The site on the arsC protein offers a binder an awkward chemical mix. It is mostly loop, with nonpolar side chains lying among backbone groups, hydroxyls and acidic residues, so a partner has to cover greasy surface without stranding the polar atoms beside it.

Target sequence: MSEKPSVLFVCVHNAGRSQMAAAWLAHLAGDRIEVRSAGSAPADQVNPAAVMAMREAGIDITAETPKVLTIDAVKASDVCITMGCGDTCPVFPGKRYIDWPLEDPSGRDIEAVRPIRDEIKKLVENLIEEIAPTNPKRTV

The starting design was a 94-residue minibinder that met the site with its first two helices and the loop between them: SRELLRSYEGQLDFARDYLEEHEEEFSEDELRFLRHLYRTFKRYVEDLLEDPDFDIDEEEREDWLDFLEEIQDFIDFVSRILERKIRRRLLRNQ

Backbone model:
Amino acid sequence: MSEKPSVLFVCVHNAGRSQMAAAWLAHLAGDRIEVRSAGSAPADQVNPAAVMAMREAGIDITAETPKVLTIDAVKASDVCITMGCGDTCPVFPGKRYIDWPLEDPSGRDIEAVRPIRDEIKKLVENLIEEIAPTNPKRTV
Amino acid sequence: SRELLRSYEGQLDFARDYLEEHEEEFSEDELRFLRHLYRTFKRYVEDLLEDPDFDIDEEEREDWLDFLEEIQDFIDFVSRILERKIRRRLLRNQ
């Protein structure tokens, strides 16, 4: 069995998109996938609208703190996912990089953030099926 | 904001130096992603400089504009490597 897959979500501030993506992945995959998130210019706190939107889905991210993106975090991760904003994620050969071009939730009200949260859920569900499927030999 | 610029300059310097040293190790898809990433980053910096709440003096603004040129030079460098790899692949397949 291969090592547990690991995913790093990156957005500039690590306060909205990457926090919601990390929370969805941790919630849906549990211990099957190692999850990290970071930003090139981290904010002081998680976006309050993202906190509210995730709480509506039963997921509490109030304890999360935006974190600076490091070379070590990238090297430790199998898959690095950027969120469609001005990230400077280091790129190394042999790692998998994906861009999810998502709307920026910064400064948006809850009504605008909900569709972003829900789009991220779908993307995360597809990612889990690809890298840690529950039934790897039953793909139709 | 001078500290942010210095941080971004260091990140770009790392990316350029690493690519220069390891260019043959990058796949075409990895180079396409790198180019996309820095095109997106260039747009982010352009938007930042147009934001009236981004409070910088004229000297710092000129340094940021120089940095935009450095970003574009890196995008062009990635593009040249990608073009060479595509050309080599197409010639092998003839």

All structures and outcomes were computed, not measured, with each effect judged by comparing predicted interfaces. Every substitution was made in the binder.

## Positions 30, 37 and 40

Methionine in place of Glu30, phenylalanine in place of Leu37 and tryptophan in place of Thr40, all on helix 2: predicted binding deteriorated sharply, and the starting design was kept. Glu30 had touched the target's Pro93 and hydrogen-bonded to its Gly94 backbone. Leu37 had rested on the target's Thr82 and Cys89, while Thr40 had grazed its Gly84 and Gly86. The mutant could not be placed reliably on the target, so crowding by the larger rings remained only a guess.

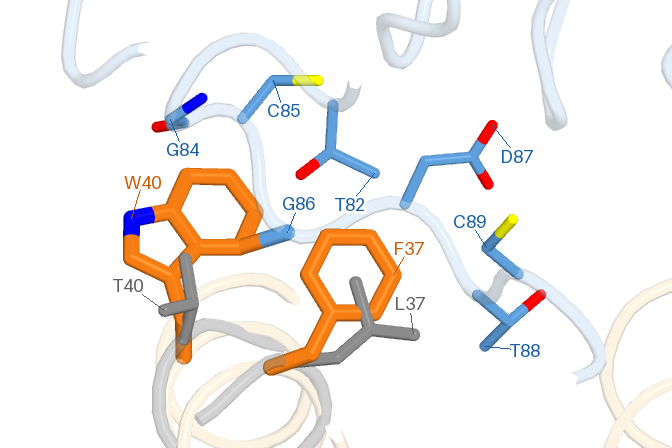
Phenylalanine in place of Leu37 and tryptophan in place of Thr40, with old side chains gray, new ones orange, and target residues, including Thr82, Gly86 and Cys89, blue. Each close-up shows one of several predicted models, with close polar atoms joined by dashes; the text follows the consensus of the predictions, so the two can differ.

## Position 41

The next mutant had histidine in place of Phe41 on helix 2. It helped predicted binding and became the best design so far. Phenylalanine had lain against the target's Gly86 and Thr88, whereas histidine kept the Thr88 contact and hydrogen-bonded to the Gly86 backbone. A polar ring probably suited this loop because it could both cover surface and satisfy a backbone group. Elsewhere, the binder's Tyr8 gained a hydrogen bond to the target's Ser40, and the binder's Leu37 reached Thr88.

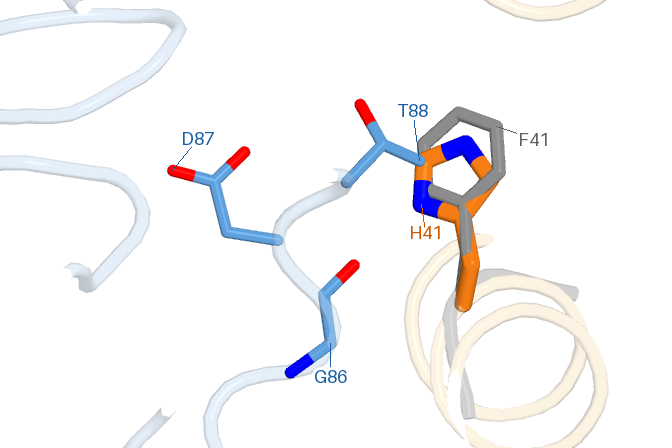
Histidine in place of Phe41, beside the target's Gly86, Asp87 and Thr88.

## Position 33

The effect of leucine in place of Phe33 on modelled binding was strongly negative, and the substitution was dropped. From helix 2, the ring had spanned the target's Val91, Tyr97 and Ile98. Leucine no longer reached Ile98, suggesting that this nonpolar patch needed a longer, broader side chain. The binder's His36 and Leu37 also lost their packing against the target's Asp99 and Thr88, respectively, although the binder's Leu4 newly met the target's Ala41.

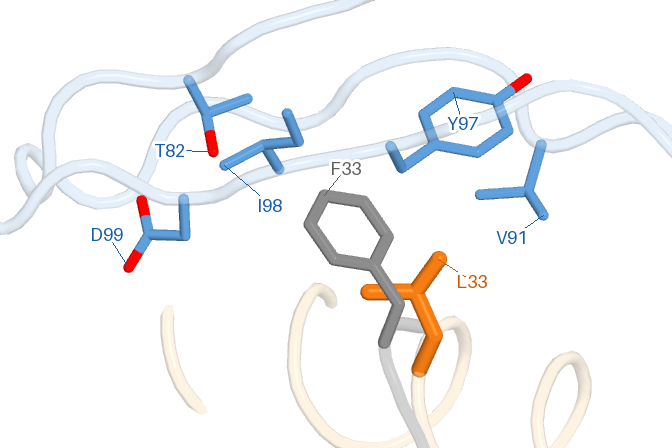
Leucine in place of Phe33, with the target's Val91, Tyr97 and Ile98.

## Position 36

With asparagine in place of His36 on helix 2, the complex was predicted to be about as tight as with the best design so far, which was retained. Histidine had packed against the target's Asp99 and hydrogen-bonded to it, while asparagine scarcely reached it. That hydrogen bond apparently added little, perhaps because water served the carboxylate equally well.

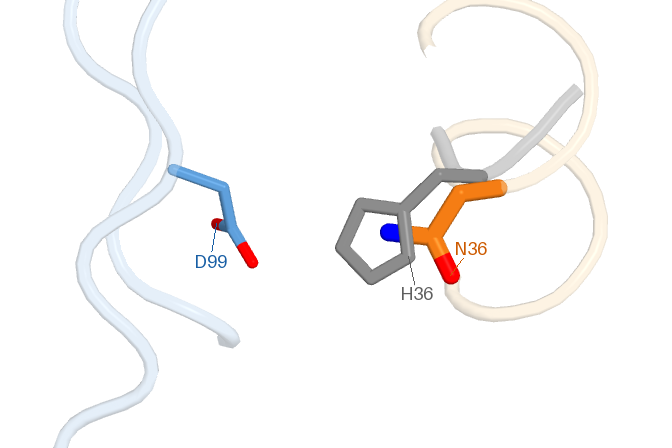
Asparagine in place of His36, near the target's Asp99.

## Position 7

The mutant with arginine in place of Ser7 on helix 1 roughly maintained its predicted affinity and was not carried forward. Serine had made no lasting contact, whereas arginine hydrogen-bonded to the backbone of the target's Ser40. The cost of ordering a long, flexible side chain may have cancelled the gain.

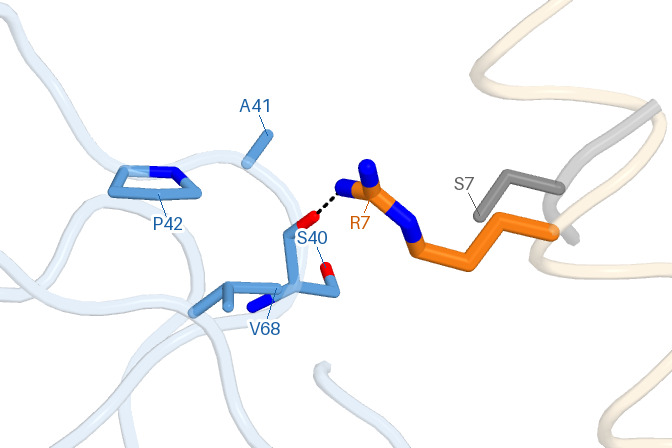
Arginine in place of Ser7, with the target's Ser40, Ala41, Pro42 and Val68.

## Positions 15, 20 and 36

A mutant with glutamine in place of Ala15, arginine in place of Glu20 and phenylalanine in place of His36 was a stronger predicted binder. It became the best design so far, with His41 retained. On helix 1, Ala15 had made no steady contact, but glutamine lay against the target's Val91 and hydrogen-bonded to its backbone. Position 20 had no steady contact before or after. On helix 2, Phe36 still touched the target's Asp99, without the hydrogen bond. Gln15 offered the most visible explanation, but none of the three was tested alone.

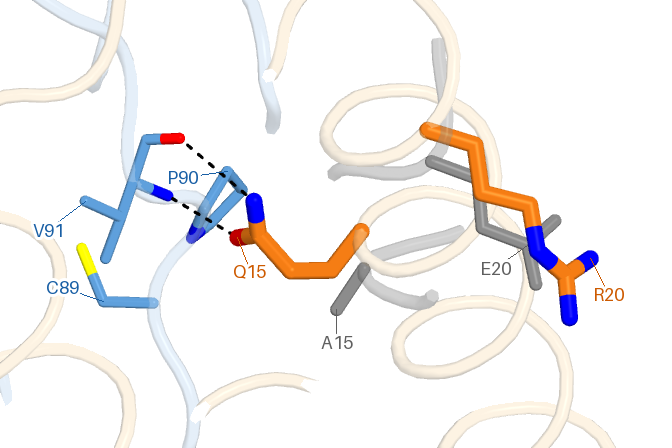
Glutamine in place of Ala15 and arginine in place of Glu20, with the target's Cys89, Pro90 and Val91.

## Position 44

Phenylalanine in place of Tyr44 on helix 2: computed binding held about steady, and tyrosine stayed. Both rings rested on the target's Val12 and Gly86, so the hydroxyl appeared dispensable.

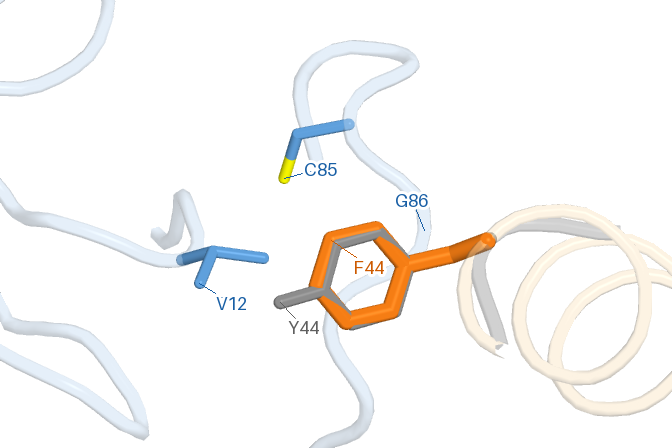
Phenylalanine in place of Tyr44, beside the target's Val12, Cys85 and Gly86.

## Positions 14, 18 and 30

Next came methionine in place of Phe14, leucine in place of Tyr18 and tryptophan in place of Glu30. Together they badly hurt predicted binding and were discarded. On helix 1, Met14 kept the target's Ile71 and Pro90 but lost its Phe92, while Leu18 kept Phe92 and exchanged the target's Pro93 for Ile71. On helix 2, Trp30 spread over the target's Val91, Pro93, Gly94 and Tyr97 but gave up the backbone hydrogen bond to Gly94.

Contacts shifted elsewhere too: the binder's His22 met the target's Phe92, for example, while the binder's Tyr8 lost its bond to the target's Ser40. Removing two rings from around Phe92 was a plausible cost, though it could not be separated from the change at position 30.

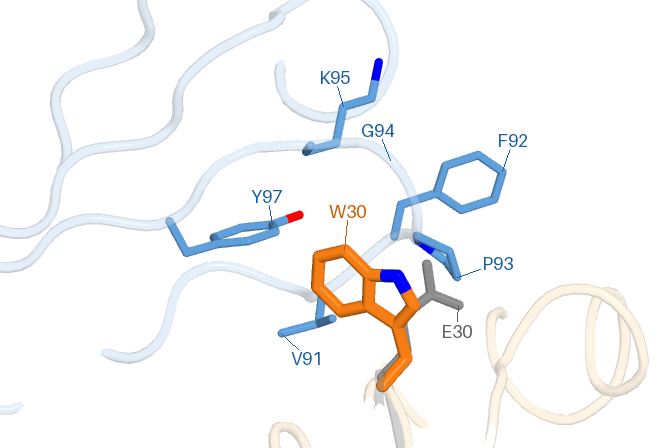
Tryptophan in place of Glu30, with the old binder laid onto the new pose, near the target's Val91, Pro93, Gly94 and Tyr97.

## Position 40

The predicted effect of asparagine in place of Thr40 on helix 2 was essentially neutral, so threonine remained. It had sat against the target's Gly86, which asparagine only brushed. This small contact seemed to contribute little.

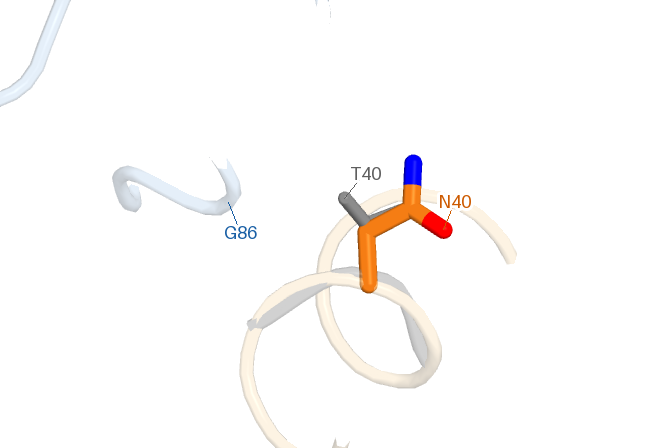
Asparagine in place of Thr40, near the target's Gly86.

## Position 11

With arginine in place of Gln11 on helix 1, the modelled complex was likely no tighter or looser, and glutamine was kept. Arginine traded a hydrogen bond to the target's Thr88 for contact with its Ser40 and Leu69, including a bond to the Leu69 backbone. The binder's Leu37 and Tyr44 also slipped off the target's Thr88 and Gly86, respectively. Gains and losses may have balanced.

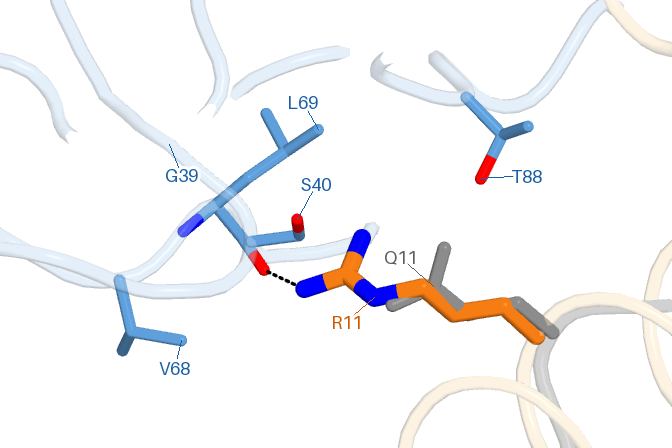
Arginine in place of Gln11, with the target's Ser40, Leu69 and Thr88.

## Position 18

With glutamine in place of Tyr18 on helix 1, predicted affinity decreased, and the mutant was set aside. Tyrosine had covered the target's Phe92 and Pro93, but glutamine touched only Phe92. Aromatic faces stack well on proline rings, and losing that pairing probably accounted for the decline. Leucine at this position had also lost Pro93.

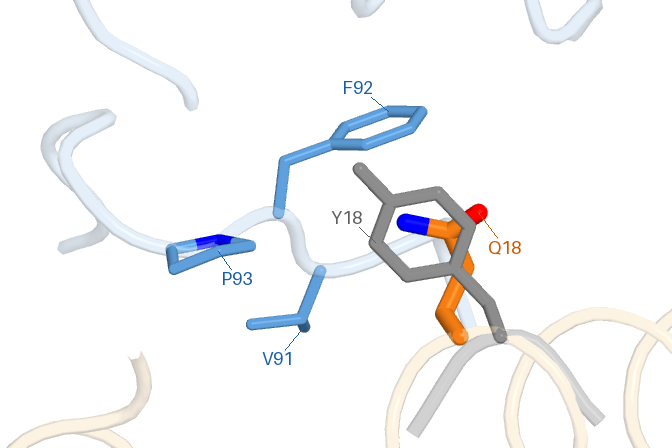
Glutamine in place of Tyr18, beside the target's Val91, Phe92 and Pro93.

## Positions 33, 34 and 38

The helix 2 mutant with leucine in place of Phe33 and phenylalanine in place of both Leu34 and Tyr38 was a far weaker predicted binder and was not kept. Leu33 held the target's Tyr97 but lost its Val91 and Ile98. Phe34 still met Val91, while Phe38 drew back to a glancing contact with the target's Thr88. On helix 1, Gln11 moved its hydrogen bond to the target's Ser40, and Tyr8 lost its own. Leu33 alone had already caused a large drop, so the roles of the other two substitutions stayed unclear.

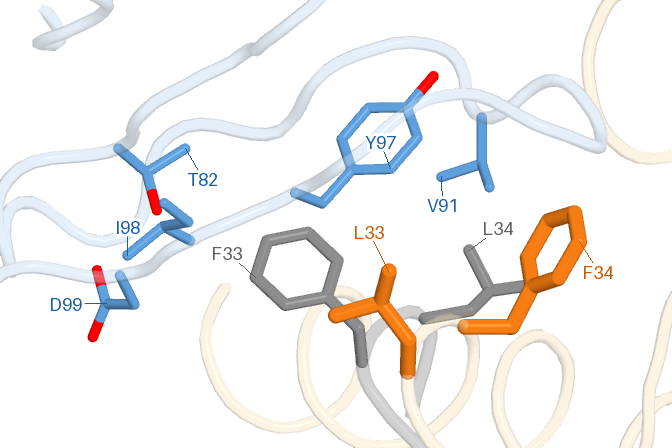
Leucine in place of Phe33 and phenylalanine in place of Leu34, with the target's Val91, Tyr97 and Ile98.

## Positions 15, 30 and 38

Alanine in place of Gln15, aspartate in place of Glu30 and phenylalanine in place of Tyr38: predicted binding fell steeply, and the best design so far stood. Ala15 lost both the packing and the hydrogen bond at the target's Val91. Asp30 preserved the contacts with the target's Pro93 and Gly94, and Phe38 still lay on the target's Thr88. The binder's Tyr8 stopped packing against the target's Ser40. This again pointed toward Gln15, without excluding a cost from the shorter acid or the missing hydroxyl.

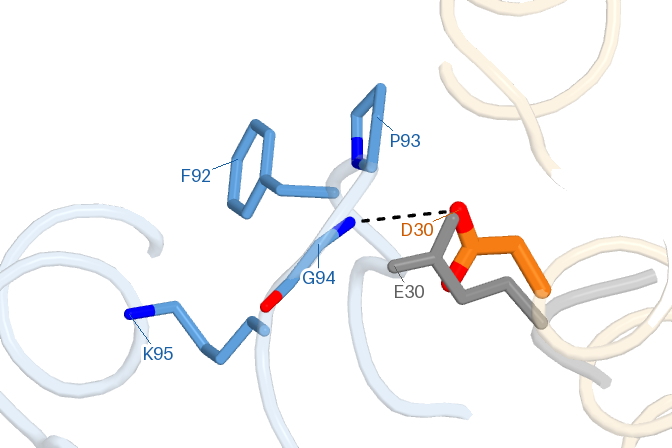
Aspartate in place of Glu30, near the target's Phe92, Pro93, Gly94 and Lys95.

## Position 37

Another mutant carried threonine in place of Leu37 on helix 2. It hardly changed predicted binding, and leucine stayed. Packing against the target's Thr82 and Thr88 gave way to a hydrogen bond with its Asp87 backbone, apparently an even trade on this partly polar surface.

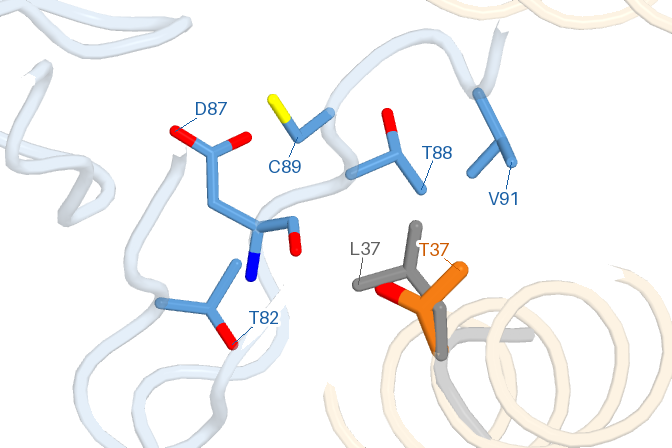
Threonine in place of Leu37, with the target's Thr82, Asp87 and Thr88.

## Position 44 revisited

The effect of serine in place of Tyr44 on computed binding was negative, so it was dropped. Serine lost the target's Val12 and only skimmed its Cys85 and Gly86, and the binder's Tyr8 lost its hydrogen bond to the target's Ser40. Since phenylalanine had been tolerated here, the bulk of the ring was probably what mattered.

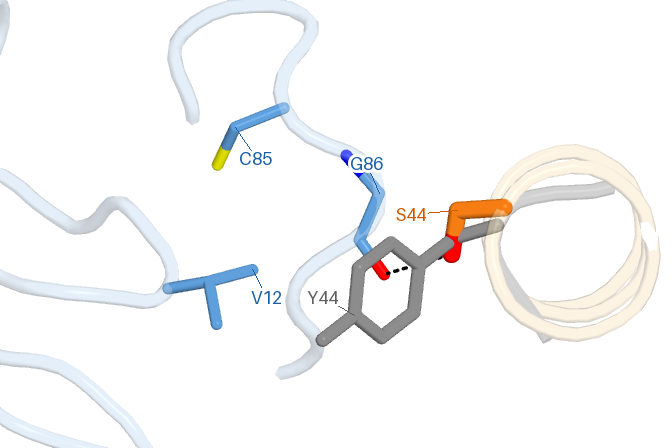
Serine in place of Tyr44, with the target's Val12, Cys85 and Gly86.

## Position 34

The complex bearing valine in place of Leu34 on helix 2 was expected to be about as tight as before, and leucine was retained. Both side chains touched the target's Val91, so a smaller nonpolar group seemed sufficient. The binder's Leu37 lost contact with the target's Thr88 at no evident cost.

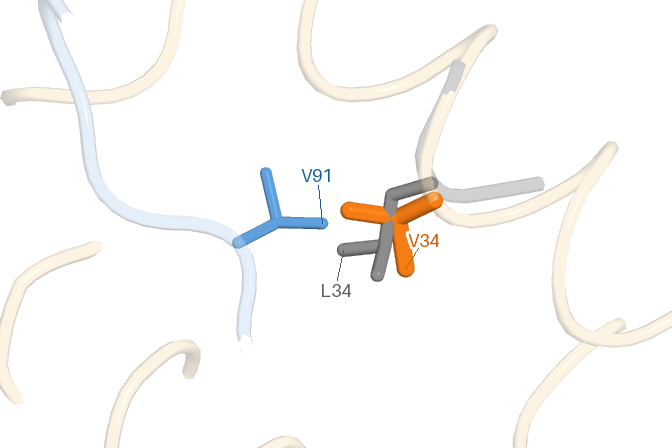
Valine in place of Leu34, beside the target's Val91.

## The resulting design

The best design overall had glutamine in place of Ala15, arginine in place of Glu20, phenylalanine in place of His36 and histidine in place of Phe41. Its interface was modelled with confidence, and its predicted binding was far better than that of the starting design.

Final sequence: SRELLRSYEGQLDFQRDYLREHEEEFSEDELRFLRFLYRTHKRYVEDLLEDPDFDIDEEEREDWLDFLEEIQDFIDFVSRILERKIRRRLLRNQ

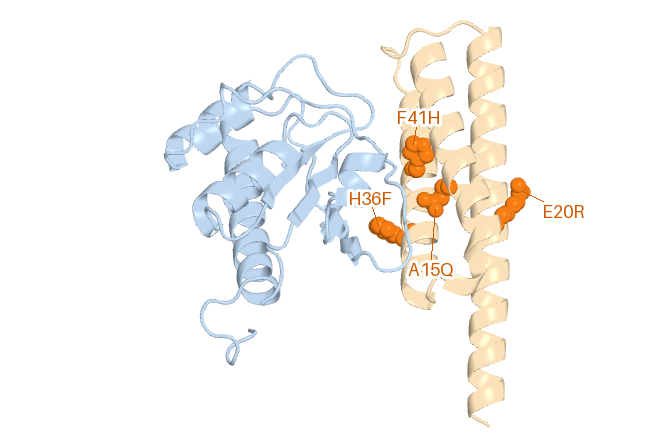
The whole final complex, with the target pale blue, the binder pale orange and the side chains that differ from the start as orange spheres.

The predictions favored aromatic rings over the target's nonpolar patches: binder position 33 against Val91, Tyr97 and Ile98, position 18 against Phe92 and Pro93, and position 44 against Val12. They also favored polar side chains that both packed against the target's loop and hydrogen-bonded to its backbone. The binder's His41, at the target's Gly86, was the clearest case. The binder's Gln15 and Glu30 fitted the same description, but they, like its Phe14, were only ever changed in combination.

Binder positions 7, 11, 34, 36, 37 and 40 each tolerated the single substitution tried, and a new hydrogen bond did not by itself ensure a gain. The predictions argued against replacing the rings at 18, 33 and 44 with smaller, nonaromatic side chains and, less certainly, against removing Gln15 or adding bulky rings at 37 and 40 together.